The target is the catalytic subunit of a bacterial molybdopterin synthase, an enzyme of molybdenum cofactor biosynthesis. The binding site spans the end of a helix, adjacent strands and a basic loop, and is rich in charged side chains. The binder is a 119-residue nanobody. None of the designs has been made or assayed; all structures and outcomes are computed.

Target sequence: MDITLTLAELKKKPGFADNVGMVLVHNGVVRGWSRKDHAPVTSVRVTPDRARMDAICRELEARPGIFCILAEAVEGECRPGDDLLFLVVAGDIRENVKAVFAELLDRIKAEAVIKQECTA

Starting nanobody: DVQLVESGGGLVQAGGSLRLSCAASGFTFSRYVMYWGRQAPGKGREWVSGINRDGNLTAYASSVKGRFTISRDNAKNTLYLQMNNLKPEDTALYYCARGDPYDDDFYYWGQGTQVTVSS

Predicted complex (target, then binder):
Amino acid sequence: MDITLTLAELKKKPGFADNVGMVLVHNGVVRGWSRKDHAPVTSVRVTPDRARMDAICRELEARPGIFCILAEAVEGECRPGDDLLFLVVAGDIRENVKAVFAELLDRIKAEAVIKQECTA
Amino acid sequence: DVQLVESGGGLVQAGGSLRLSCAASGFTFSRYVMYWGRQAPGKGREWVSGINRDGNLTAYASSVKGRFTISRDNAKNTLYLQMNNLKPEDTALYYCARGDPYDDDFYYWGQGTQVTVSS
Repeated sequence: MDITLTLAELKKKPGFADNVGMVLVHNGVVRGWSRKDHAPVTSVRVTPDRARMDAICRELEARPGIFCILAEAVEGECRPGDDLLFLVVAGDIRENVKAVFAELLDRIKAEAVIKQECTA
Repeated sequence: DVQLVESGGGLVQAGGSLRLSCAASGFTFSRYVMYWGRQAPGKGREWVSGINRDGNLTAYASSVKGRFTISRDNAKNTLYLQMNNLKPEDTALYYCARGDPYDDDFYYWGQGTQVTVSS
């Protein structure tokens, strides 16, 4: 996902200008060291459930003040510096968007993604 | 406080099977991704398997795929690892881990249960 292009396309959607006052973006990236033991990270393998991700996004889009939600996870092996996950929440005001964003991130990580960290 | 207690390890001959259990307390077990890891003597920690909170998404290290099966019983707050066709290279301290909801790279770890596979 290219975030600049994604935001540009989002702004073209009917109703954006009338309904959106905030867009939050999460960009998960592979860090070069493990917080578990500070070992160098050689790769991360990601196993997403895309149907579950979509279901979570559709559910949360129904919340008050939410215009749209986009989610994309990489599948397979990633190296330090690579993107793993993109989440976008657009909505009317900060309070609505922040609350839904926090729930989206937690649910995607707990329900829809398994991450395997490989260290040296 | 989070507690993870592994059991079911032991000595087994190559080709044998073991079932490990991890009893969880101090948190809402059903809300978390859970993992199994292992550490062989003289080696670093190795990720073995993971399971989502509902139990319907699993992943395995290539070295164990097809032989090991991760599962969970959210009503009993228990994580399992069924290990079949064990090999001497499976000898390790096996531990369960809970993923951190804010950072996938931090796990809360149990103390582990020893599995020793003799040839």

Numbering is sequential along each chain and follows no antibody scheme. In the starting model, CDR1 and CDR2 meet the target's A110–I114 segment, with CDR2 also reaching target D49 and R52. The acidic CDR3 faces target R35, K36, K115 and E117. Each variant is built on and compared with the best design so far, called the working design.

## Variant 1: R31Y

Binder R31, in CDR1, only grazes target A110. The prediction is that R31Y leaves the nanobody binding about as tightly as before. Tyrosine makes the same marginal contact, which probably explains why exchanging a charge for a ring matters little. The mutation is not kept.

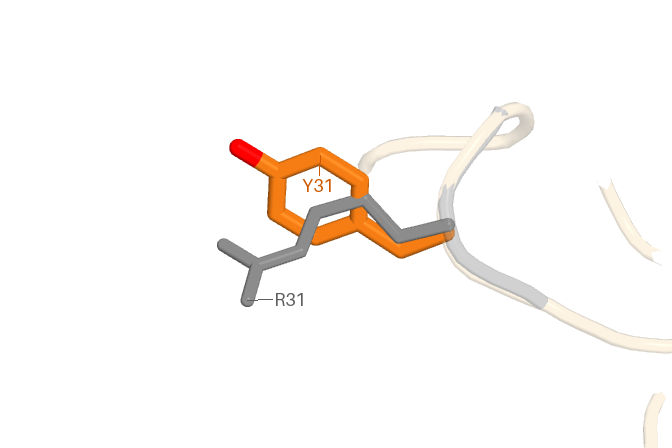
R31Y, with no target residue near enough to draw; close-ups show the old side chain in gray, the new one in orange and target residues in blue. Throughout, dashed lines are the polar contacts of just the one model drawn; the text counts only contacts that most of the models share.

## Variant 2: A59Y

Binder A59, in CDR2, rests against target I114. Per the model, A59Y probably lowers affinity sharply, and it is discarded. The variant cannot be placed reliably on the target, so its contacts are unknown. A phenol ring may be too large for a space that accommodates a methyl group.

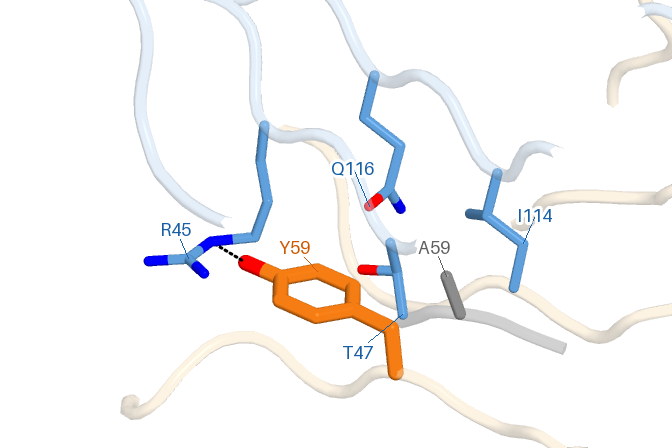
A59Y with target R45, T47, I114 and Q116.

## Variant 3: N52D/D54N/Y102D/F106Y

Binder N52 hydrogen-bonds to the backbone of target E111, and binder D54 forms a salt bridge with target R52 while lying near E111. In CDR3, Y102 has no stable contact and F106 brushes target R35 and K36. Together, the mutations are predicted to render the nanobody a weaker binder, and none is retained. No dependable pose emerges. Moving a negative charge from position 54 to 52 could sacrifice the salt bridge and repel E111, but no single mutation can be blamed.

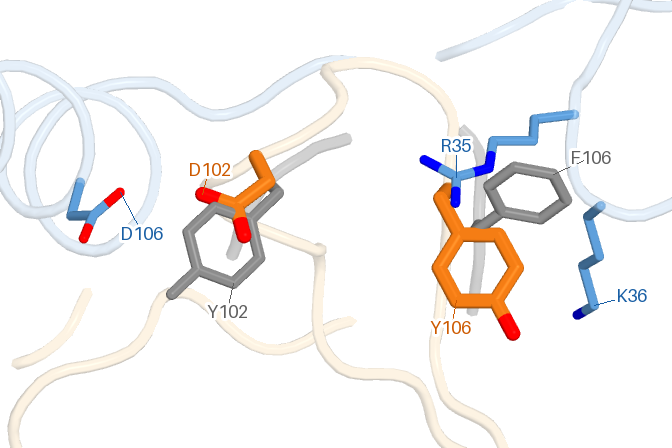
Y102D and F106Y with target R35, K36 and D106.

## Variant 4: D105W

Binder D105, in CDR3, lies against target R35 and close to the like charge of target E117. In the calculation, D105W makes the nanobody bind better, and it enters the working design. Tryptophan packs against E117. Elsewhere, binder R53 gains contact with target R52, and binder R31 forms a salt bridge with target E111 while approaching the positive R107. Replacing repulsion with packing plausibly helps in this background, although the more distant changes may also contribute.

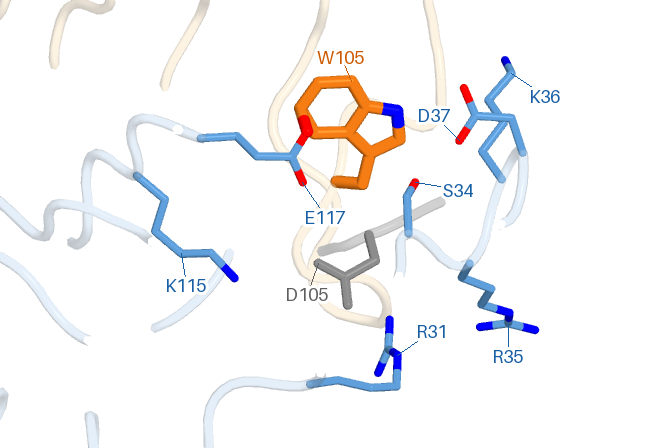
D105W with target residues including R35, K36, K115 and E117.

## Variant 5: Y35V

Binder Y35, in CDR1, hydrogen-bonds to the backbone of target K115. The prediction classifies Y35V as affinity-reducing, so tyrosine stays. Valine makes no persistent contact, although binder D104 now touches target R35. The likely cost is the lost hydrogen bond, for which valine has neither the reach nor the hydroxyl.

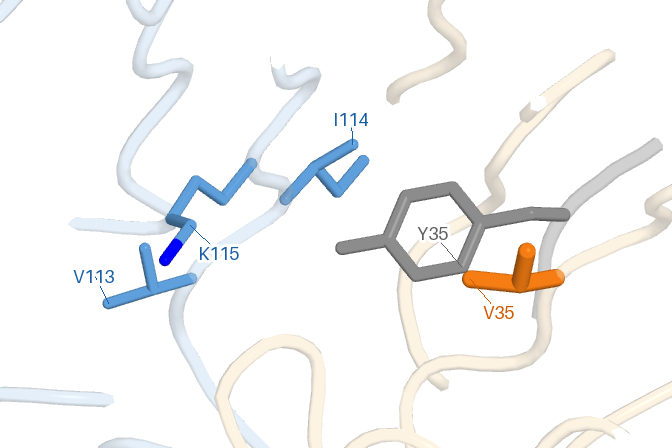
Y35V with target V113, I114 and K115.

## Variant 6: Y32F

Binder Y32, in CDR1, packs against target A110. Y32F is expected to leave binding about as tight, and it is not adopted. Phenylalanine preserves the contact, suggesting that the hydroxyl is dispensable. In CDR3, P101 leaves target A110, Y102 trades its hydrogen bond and packing with target D106 for contact with R35, and D103 gains a salt bridge to target K109. These shifts may roughly cancel.

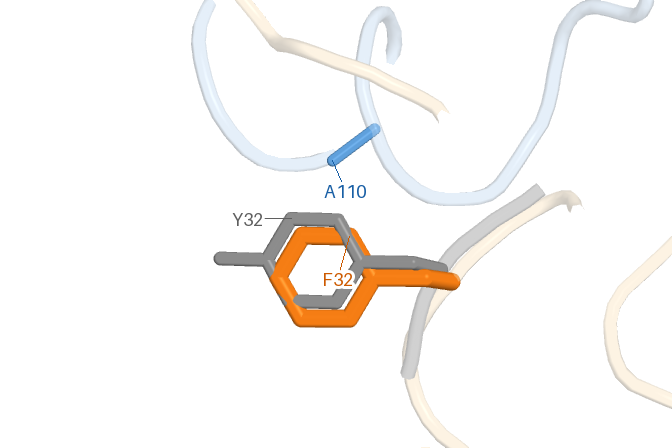
Y32F with target A110.

## Variant 7: G99P

Binder G99, at the start of CDR3, has no consistent contact with the target. According to the model, G99P probably boosts affinity, and it joins D105W in the working design. Proline only skims target K109 and A110. Binder D104 gains packing with target K109 and binder W105 with target V44, while the binder's P101 contact with A110 and Y102 hydrogen bond to D106 disappear. Because proline restricts the backbone, the benefit may come from the shape of the loop.

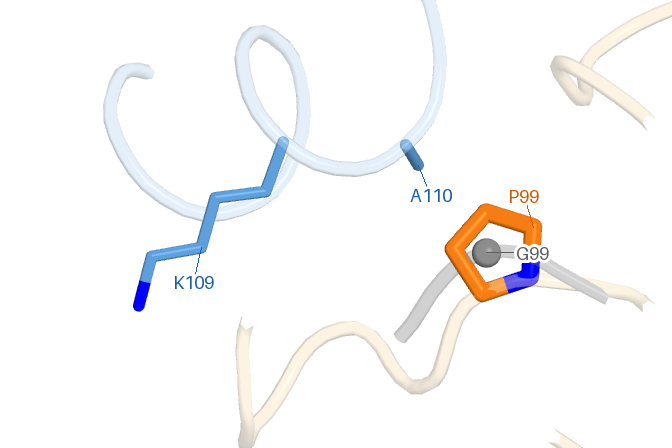
G99P with target K109 and A110.

## Variant 8: W105N

Binder W105 now lies against target V44, K115 and E117. W105N renders the nanobody less potent in predicted binding and is set aside. Asparagine touches target R35 and hydrogen-bonds to E117, but gives up the tryptophan's packing. With the rest of this design unchanged, the polar contact apparently does not replace the broad indole surface.

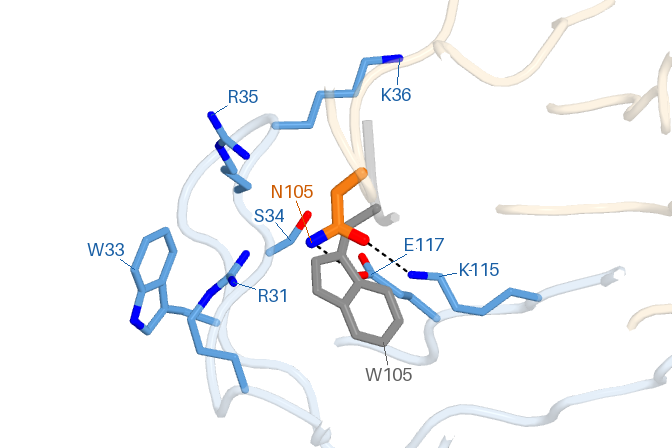
W105N with target residues including R35, K115 and E117.

## Variant 9: N52L

In the working design, binder N52 hydrogen-bonds to target D49. As modelled, N52L makes the nanobody bind worse, so asparagine is retained. Leucine contacts target D49, A112, V113 and I114. Binder A59 gains contact with I114, while binder V33 loses its packing on E111 and I114. The added nonpolar contact probably fails to compensate for depriving a carboxylate of its partner and disturbing V33.

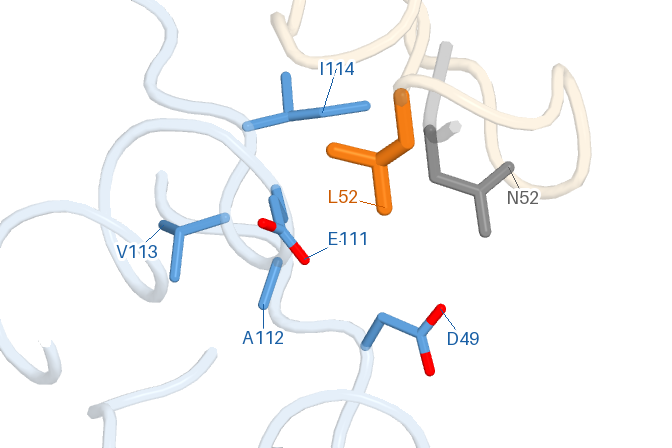
N52L with target D49 and E111–I114.

## Variant 10: R53Y

Binder R53, in CDR2, packs against target R52 and E111, forming a salt bridge with E111 but sitting near the positive charges of target R52 and R107. The computed effect of R53Y is roughly affinity-neutral, and arginine stays. Tyrosine keeps both packing partners and makes a main-chain hydrogen bond with E111. Binder P101 regains target A110, whereas binder D54 loses its salt bridge and D104 its packing with target K109. Relief of repulsion may offset the lost ion pairs.

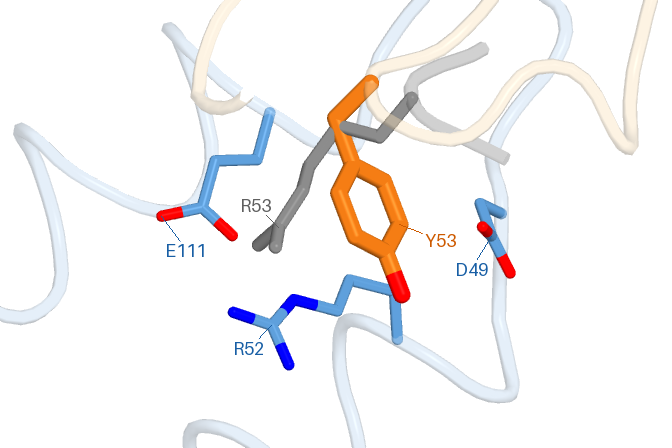
R53Y with target D49, R52 and E111.

## Variant 11: L57E

Binder L57, in CDR2, sits against target T47, D49 and I114. L57E is predicted to leave the nanobody binding far less tightly and is rejected. The model finds no reliable bound arrangement. A reasonable inference is that glutamate both removes hydrophobic contact with I114 and brings a negative charge beside D49.

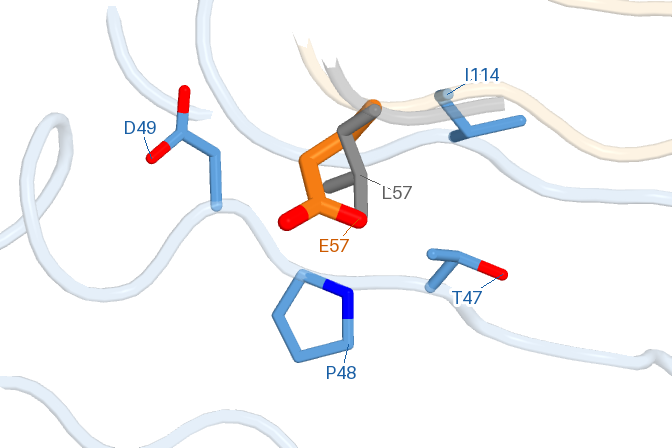
L57E with target T47, P48, D49 and I114.

## Variant 12: R31S/I51A/L57P/D104E

Binder R31 pairs with target E111, binder I51 lightly touches target I114, and L57 packs as just described. Binder D104 forms salt bridges with target K109 and K115, plus a backbone hydrogen bond to K115. Per the model, the combination probably lowers affinity greatly, and it is dropped. The pose is too uncertain to assign contacts. Proline could distort CDR2 and serine cannot keep the ion pair, but the individual effects are not separated here.

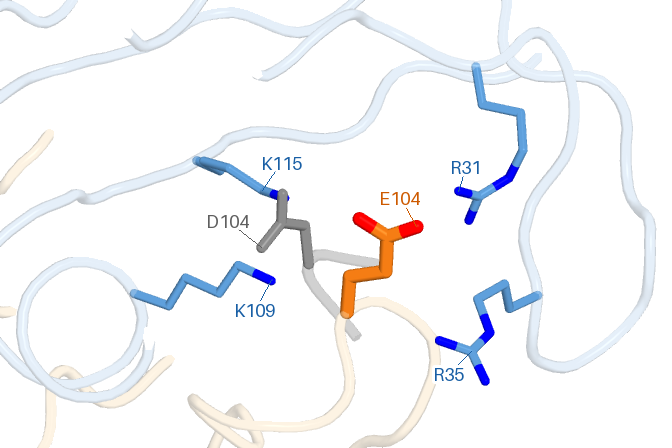
D104E, with the variant laid onto the earlier design's pose, beside target R31, R35, K109 and K115.

## Variant 13: Y107E

Binder Y107, in CDR3, makes only glancing contact with target K36 and K115. Y107E is expected to render binding neither appreciably stronger nor weaker, and it is not carried forward. Despite the nearby lysines, glutamate finds no lasting partner. Binder D104 shifts its packing from target K109 to K115 and nears E117, while binder W105 moves from target V44 and E117 to K36. Position 107 appears peripheral.

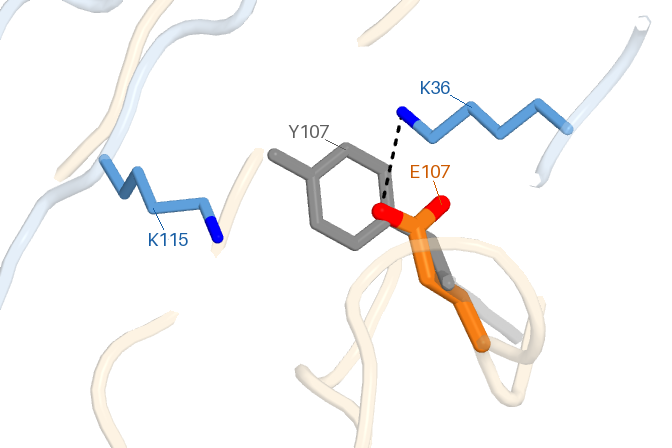
Y107E with target K36 and K115.

## Variant 14: D104E

Binder D104, which bridges target K109 and K115, is now mutated alone. By prediction, D104E makes the nanobody bind worse, so aspartate remains. Glutamate keeps both salt bridges and the packing against K109, but the backbone hydrogen bond to K115 is absent. The extra methylene probably fits the local geometry less well, even though the charge is unchanged.

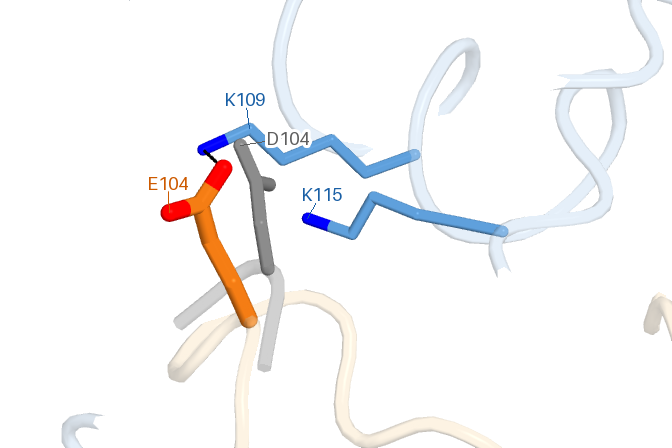
D104E with target K109 and K115.

## Variant 15: V33I/P99D/W105D/F106Y

Binder V33 shares a main-chain hydrogen bond with target A110 and packs against E111 and I114. In CDR3, P99 grazes target K109 and A110, W105 contacts target V44, K115 and E117, and F106 rests on target K36. The set is classed as affinity-reducing in the model and is not kept. I33 retains the hydrogen bond and spreads its packing across A110–I114, but D99 and Y106 make no stable contact. D105 forms a salt bridge with target R31 and touches R35, yet lies near the acidic E117. Losing the proline and the aromatic contacts may outweigh any gains.

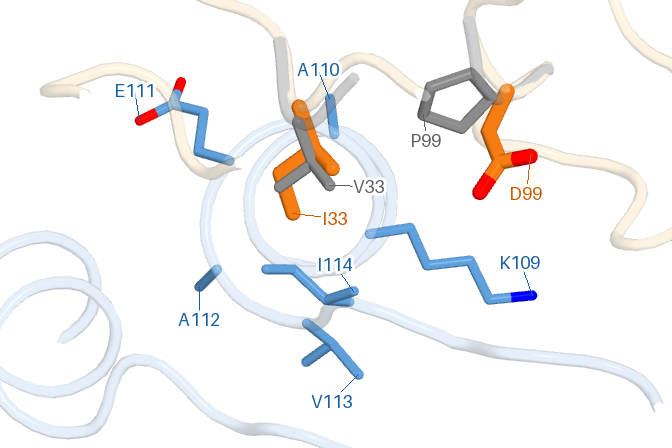
V33I and P99D with target K109–I114.

## Variant 16: V33I/N56S/Y102R/W105D

Binder V33 again starts against target A110, E111 and I114, and binder W105 against target V44, K115 and E117. Binder N56 has no steady partner, and Y102 just reaches target R35. The prediction is that these mutations leave the nanobody binding more tightly, and all are adopted.

I33 again packs along target A110–I114, S56 stays out of contact, and R102 brushes target D106. D105 hydrogen-bonds to the backbone of target R35, though it remains near E117. The like-charge approaches of binder R53 to target R107 and binder D54 to target D49 disappear, as does the D54 salt bridge. Broader packing at position 33 and the new hydrogen bond may compensate for the tryptophan. However, variant 15 also contains V33I/W105D, so the accompanying residues matter and no one mutation can be credited.

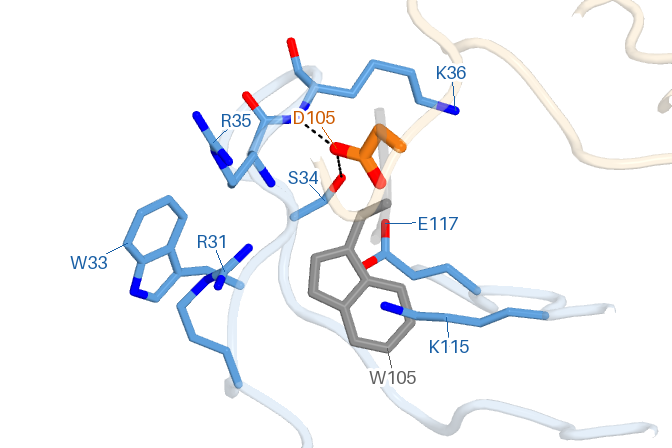
W105D with target residues including R31, R35, K115 and E117.

## Final design and interface preferences

Variant 16 is the best design overall. It differs from the start by V33I/N56S/G99P/Y102R, position 105 having returned to aspartate. Its predicted binding is far better than that of the starting nanobody, with moderate confidence in the modelled interface.

Final sequence: DVQLVESGGGLVQAGGSLRLSCAASGFTFSRYIMYWGRQAPGKGREWVSGINRDGSLTAYASSVKGRFTISRDNAKNTLYLQMNNLKPEDTALYYCARPDPRDDDFYYWGQGTQVTVSS

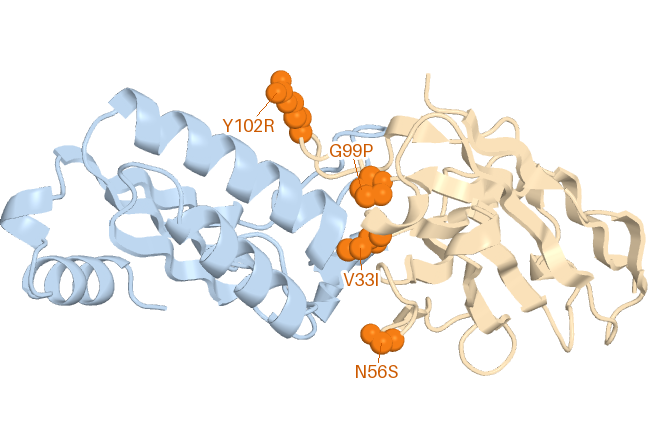
The final complex, with the target in pale blue, the binder in pale orange and side chains that differ from the start as orange spheres.

The predictions favor a binder that covers target A110–I114 with a branched hydrophobic residue at position 33 and surrounds it with well-placed polar groups. These include tyrosine at 35 for the backbone of target K115, asparagine at 52 for target D49, and aspartate at 104 for target K109 and K115. They also favor leucine at 57, a small residue at 59 and proline at 99. In the final model, binder R31 and R53 pair with target E111, and binder D103 with target R35. Position 105 accepts tryptophan or aspartate depending on the surrounding sequence, and positions 31, 32, 53 and 107 tolerate the single substitutions tried.

The changes to avoid, by the same predictions, are a bulky ring at 59, a negative charge at 57, aliphatic replacements for the hydrogen-bonding side chains at 35 and 52, and a longer acid at 104.